Target, an arginine--tRNA ligase sequence from Acidobacteriota: MVKATTTRVIAFDLDEALNFEGETGPYLQYSFVRERNIRRKLDAAGIASEVVPEQLQELAAGVWADDLWDLVLATAQIPETVAKAAETLELSLIARQALDLAQKFHAAYHHHPILHESDPALRRARLGTNLIFRKGLLELAELLGLPVPEKM

Starting minibinder, 93 residues: SLEELAREIAERTGGNPFSVFAYVYEESDGNEERFEELLEAVFESLEDDDEISPETKEKLREMLEEYREFKSSTSSDDLKSALLAVLLIFNLN

The site is mostly helical. Binder helix 5 lies along a largely nonpolar surface that includes target V51, P53, L56, W64, W69, L131 and I132. Binder helix 2 meets the target stretch from W69 to E80, where R12 of binder helix 1 adds a salt bridge to E80. The end of binder helix 4 and the following loop approach target Q57. All structures are computed, and every statement about binding is inferred from them, not measured.

The L88F mutant, altered in binder helix 5, is predicted to bind far more weakly than the starting design. Leucine sits against target V51, G128 and I132, whereas with phenylalanine the binder cannot be placed reliably. Both side chains are hydrophobic, and without a dependable structure the cause is unclear. The starting design remains the current lead.

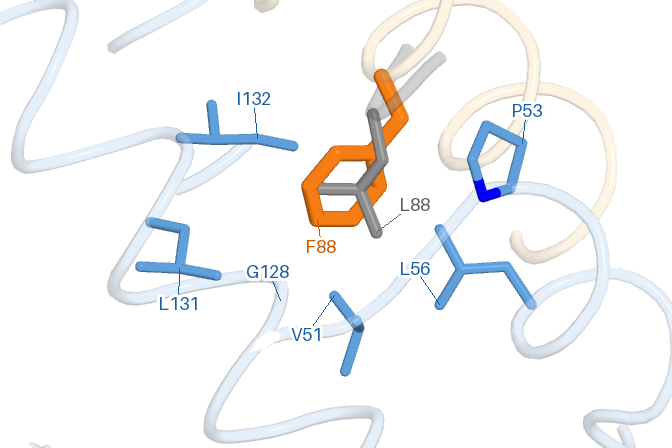
L88F near target V51, G128 and I132, with the old side chain in gray, the new one in orange and target residues in blue. Throughout, dashed lines are the polar contacts of just the one model drawn; the discussion ignores those that don't recur across predictions.

Combining S76D, in the loop before helix 5, with L88N is expected to reduce affinity sharply. Binder S76 only grazes target L59 in the current lead, and the mutant has no dependable binding position. A small amide is probably a poor substitute for leucine beside target V51 and I132, but the two changes cannot be separated.

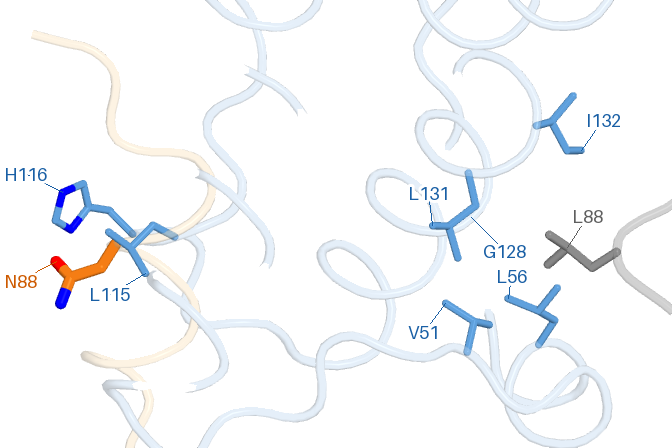
L88N, with the mutant overlaid on the earlier design's pose, near target V51, L56, L131 and I132.

K80R and L88Y, both in helix 5, are together predicted to strengthen binding. Arginine lies against target W64 and W69 as lysine did, an arrangement that suits a long cationic side chain. Tyrosine reaches target V51, P53, L56 and L131 and hydrogen-bonds to the V51 backbone, which may anchor the ring. Elsewhere, binder E26 gains a hydrogen bond to target Q77, while binder S19 loses one to the A76 backbone. Neither change can be credited alone, and both enter the current lead.

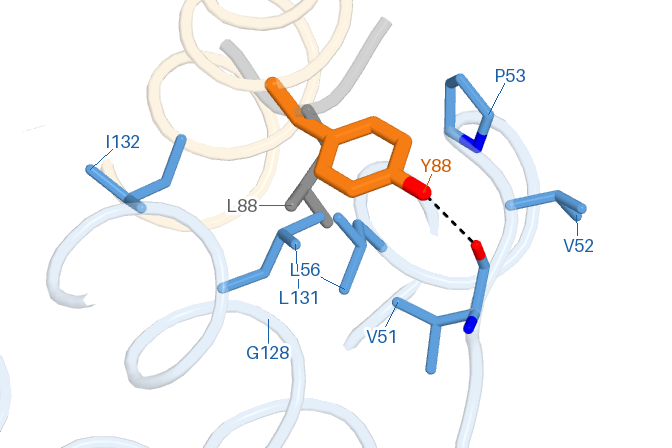
L88Y beside target V51, P53, L56 and L131.

The loop change S76R is predicted to weaken binding greatly. In the current lead, serine rests against target E58 and hydrogen-bonds to the L59 backbone. Arginine loses both interactions and only brushes target A60, forming no salt bridge with E58. This close approach between two loops may suit a short side chain.

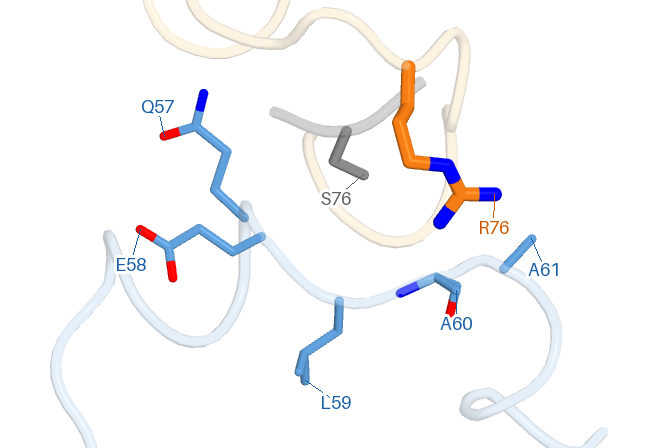
S76R beside target E58, L59 and A60.

With A22S in helix 2, affinity is expected to fall. Alanine makes only light contact with target L73, A76 and Q77. Serine forms a hydrogen bond to Q77, but the one from binder E26 to the same residue disappears. The hydroxyl may simply displace a useful partner, and serine also favors a helix less than alanine does.

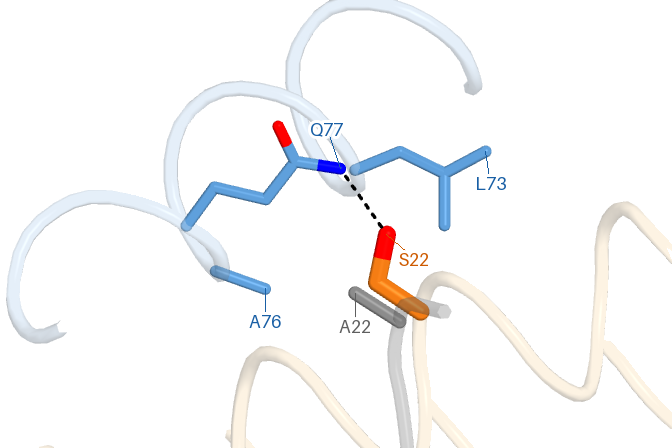
A22S near target L73, A76 and Q77.

R80H, in helix 5, is predicted to weaken binding. Histidine still touches target W64 and W69, but it is shorter than arginine and mostly uncharged, so it probably interacts less well with their aromatic faces. Binder S19 regains its bond to the target A76 backbone, while the E26 bond to target Q77 and the S81 contact with target L59 are lost.

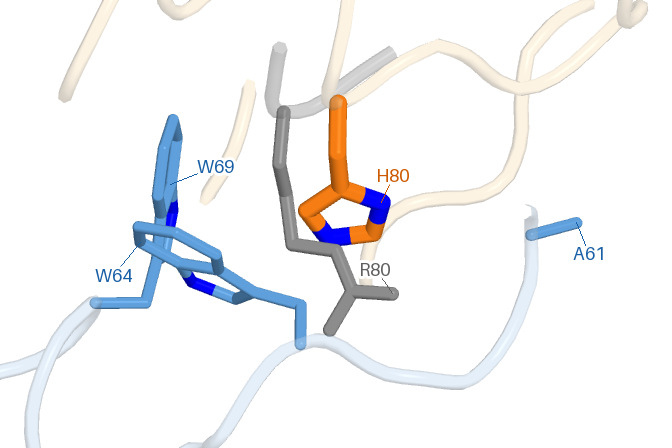
R80H beside target A61, W64 and W69.

For the loop mutant S76H, a large drop in affinity is expected. Histidine preserves the contact with target E58 and the hydrogen bond to the L59 backbone, and adds a bond to the Q57 backbone, so local contacts do not explain the result. Binder L84, however, loses touch with target V72 and G128. A bulkier residue at 76 may disturb the seating of helix 5.

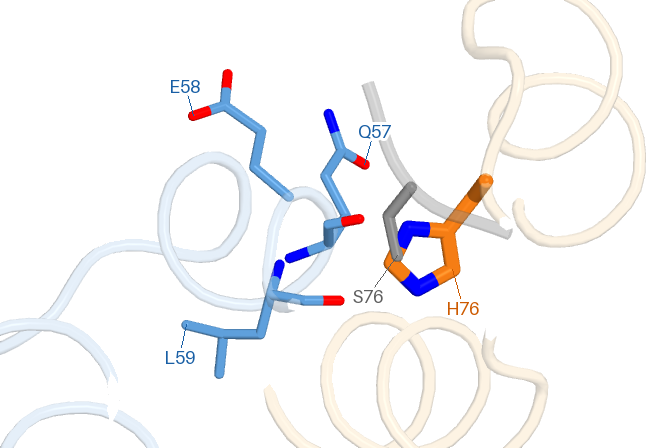
S76H beside target Q57, E58 and L59.

Shortening a helix 5 side chain with L84V is predicted to weaken binding. Leucine spans target L56, W64, V72 and G128, whereas valine reaches only W64 and W69. The likely cost is a less completely filled hydrophobic pocket, which a new salt bridge from binder R80 to target D66 does not appear to offset.

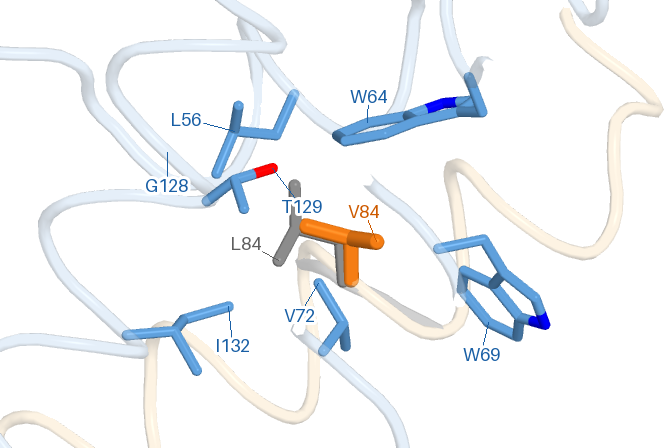
L84V among target L56, W64, W69, V72 and G128.

T74S, in the loop after helix 4, is expected to enhance affinity. Threonine has no persistent target contact in the current lead, while serine hydrogen-bonds to target Q57. Removing the methyl group may free the hydroxyl or the loop to adopt a better geometry. S74 joins R80 and Y88 in the current lead.

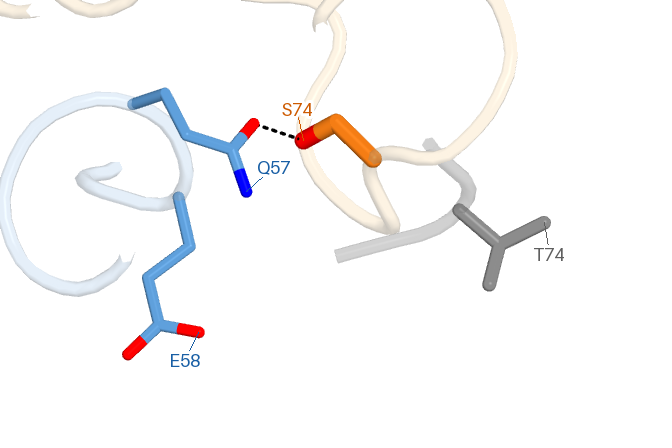
T74S near target Q57 and E58, with the old binder overlaid on the new pose.

The helix 2 change Y23F is predicted to weaken binding severely. Tyrosine both rests against target E80 and hydrogen-bonds to it. Phenylalanine keeps the contact but cannot make the bond, leaving a nonpolar ring beside a carboxylate. As the two residues differ only by a hydroxyl, a polar partner for E80 appears important here.

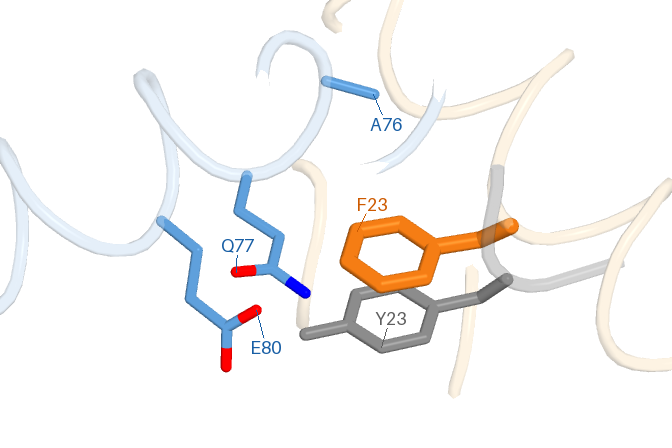
Y23F near target A76, Q77 and E80.

Pairing F18Y in helix 2 with Y88F in helix 5 is expected to reduce affinity. Either ring at 18 touches target A76 and P79. F88 keeps the nonpolar contacts of tyrosine but loses the hydrogen bond to the target V51 backbone, and binder Y23 also disengages from target E80. Either loss could contribute, and neither change is isolated. Phenylalanine does fit at 88 in this background, so ring size alone is unlikely to explain the earlier L88F result.

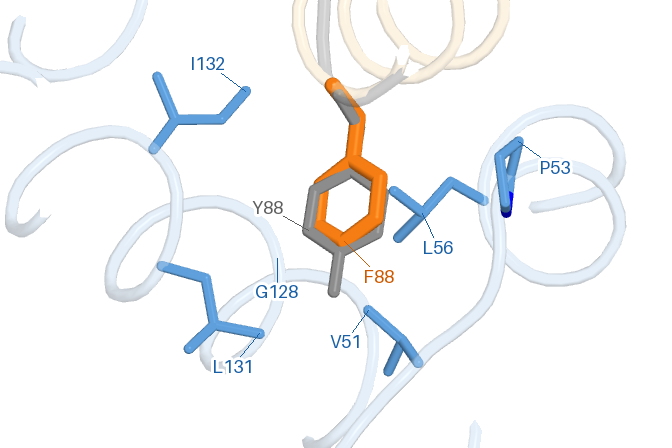
Y88F beside target V51, P53, L56, L131 and I132.

Y23R, in helix 2, is predicted to strengthen binding. A salt bridge to target E80 replaces the hydrogen bond and ring contact of tyrosine, although binder N91 loses contact with target K135. Taken with Y23F, this suggests that the position needs a hydrogen-bond donor, preferably a positively charged one, more than a ring. The current lead now includes R23.

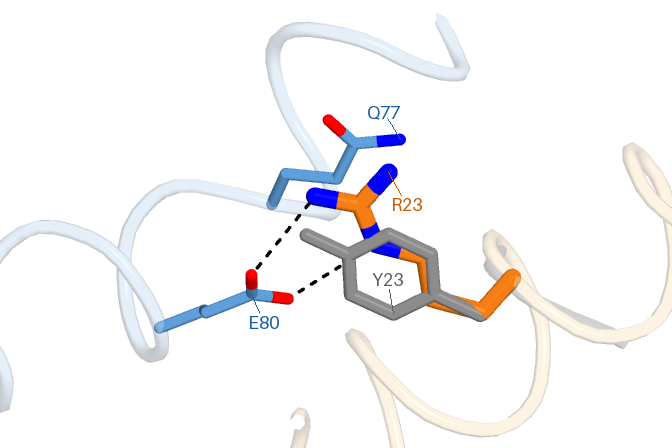
Y23R beside target Q77 and E80.

When F18Y is combined with E26W, also in helix 2, weaker binding is predicted. Y18 touches target A76 just as phenylalanine does. Tryptophan gives up the glutamate's hydrogen bond to target Q77 and makes only glancing contact with L73, while binder S74 loses its bond to target Q57. Trading a polar interaction for little burial is a plausible cost, though F18Y may share responsibility.

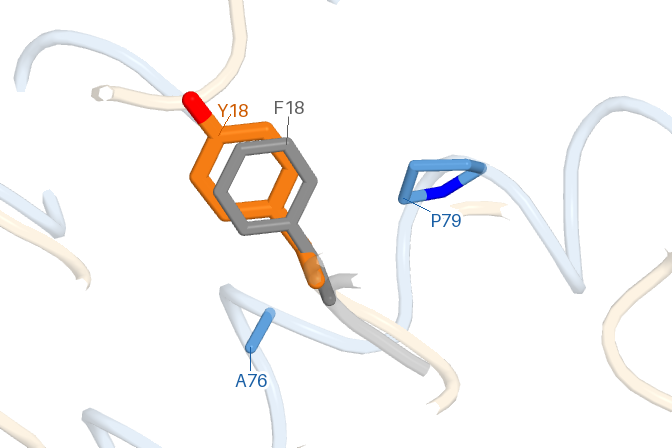
F18Y near target A76 and P79.

D77G, in the loop before helix 5, is expected to leave affinity essentially unchanged. Neither aspartate nor glycine engages the target consistently, which fits a tolerant position. Binder S74 loses its bond to target Q57 and binder N91 regains contact with target K135, with no evident net effect. The current lead is retained.

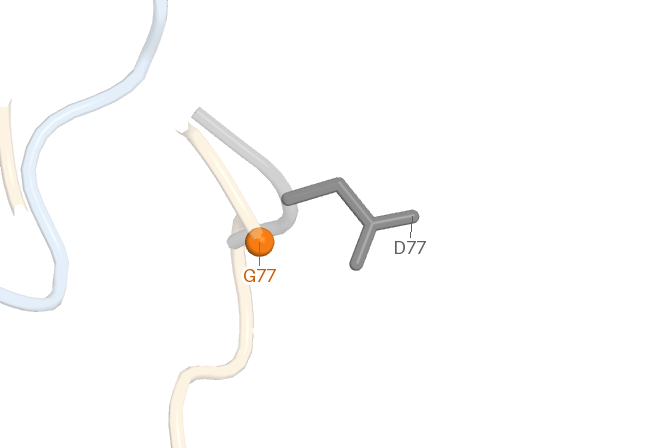
D77G, with no target residue close enough to be drawn.

The same D77G change together with F18S, in helix 2, is predicted to strengthen binding. G77 again has no lasting target contact, and serine touches target A76 as phenylalanine did. Neighboring binder S19 now hydrogen-bonds to the A76 backbone, and binder S75 gains a bond to target E58. Since D77G alone is neutral, F18S is the likely source of the gain, at least alongside glycine, perhaps because a small side chain lets helix 2 settle closer. Both changes pass into the current lead.

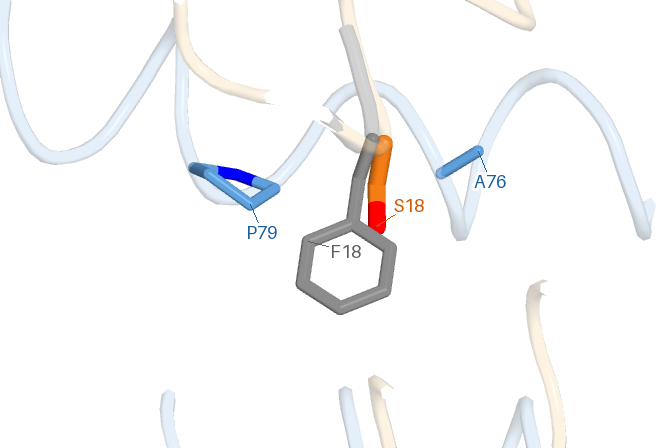
F18S near target A76 and P79.

A mutant carrying F70L in helix 4 and S81Y in helix 5 is expected to have much lower affinity. L70 maintains the contact with target Q57. Y81 touches target L59, W64 and A125 but forfeits the serine's hydrogen bonds to W64 and the L59 backbone, and binder S19 and S75 also lose bonds to the target. A large ring may pry this polar junction apart, although an effect of F70L cannot be excluded.

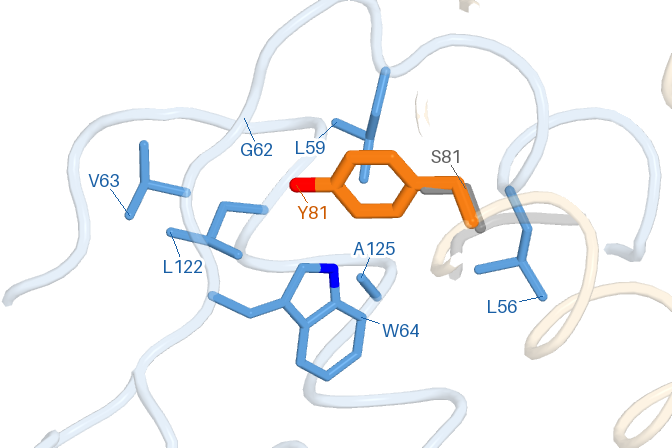
S81Y among target L56, L59, W64 and A125.

L83P, in helix 5, is predicted to weaken binding drastically. Proline touches target W69 as leucine does, but it lacks the backbone NH needed for regular helical hydrogen bonding. Binder S74 and S75 lose their bonds to target Q57 and E58, consistent with a distortion that spreads from the helix into the preceding loop.

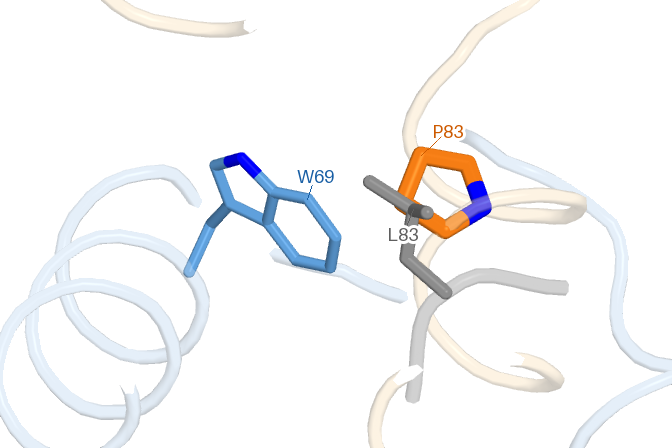
L83P beside target W69.

The best design overall is the F18S/D77G mutant, which also carries Y23R, T74S, K80R and L88Y. Its interface is modelled with confidence, and it is predicted to bind far more strongly than the starting design.

Final sequence: SLEELAREIAERTGGNPSSVFARVYEESDGNEERFEELLEAVFESLEDDDEISPETKEKLREMLEEYREFKSSSSSGDLRSALLAVLYIFNLN

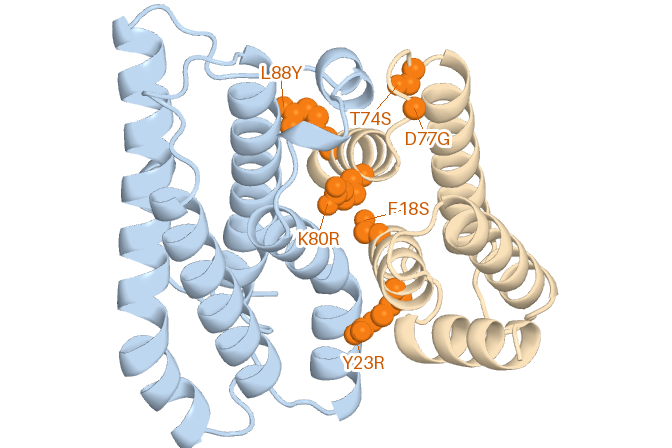
The final complex, with the target in pale blue, the binder in pale orange and side chains that differ from the start as orange spheres.

The predictions favor an unbroken helix 5 that fills the target's nonpolar surface. Binder position 84 suits leucine, which reaches target L56, W64 and V72. Position 88 suits tyrosine, with its ring against target P53, L56 and L131 and a hydrogen bond to the V51 backbone, although its gain appears only together with K80R. Position 80 prefers a long cationic side chain beside target W64 and W69.

Around this core, the predictions favor compact or complementary polar residues. Serines at binder 74, 76 and 81 hydrogen-bond to the target's Q57–L59 backbone and W64, while position 77 accepts aspartate or glycine. In helix 2, arginine at 23 pairs with target E80, glutamate at 26 bonds to target Q77, and small residues, serine at 18 and alanine at 22, suit the approach to target A76.

The changes to avoid, by these predictions, are bulk at 76 and probably 81, a shorter side chain at 80 or 84, proline at 83, a purely nonpolar ring at 23 and probably 88, and a hydroxyl at 22 that may compete for target Q77. A new hydrogen bond is no guarantee of higher predicted affinity when existing contacts are lost with it.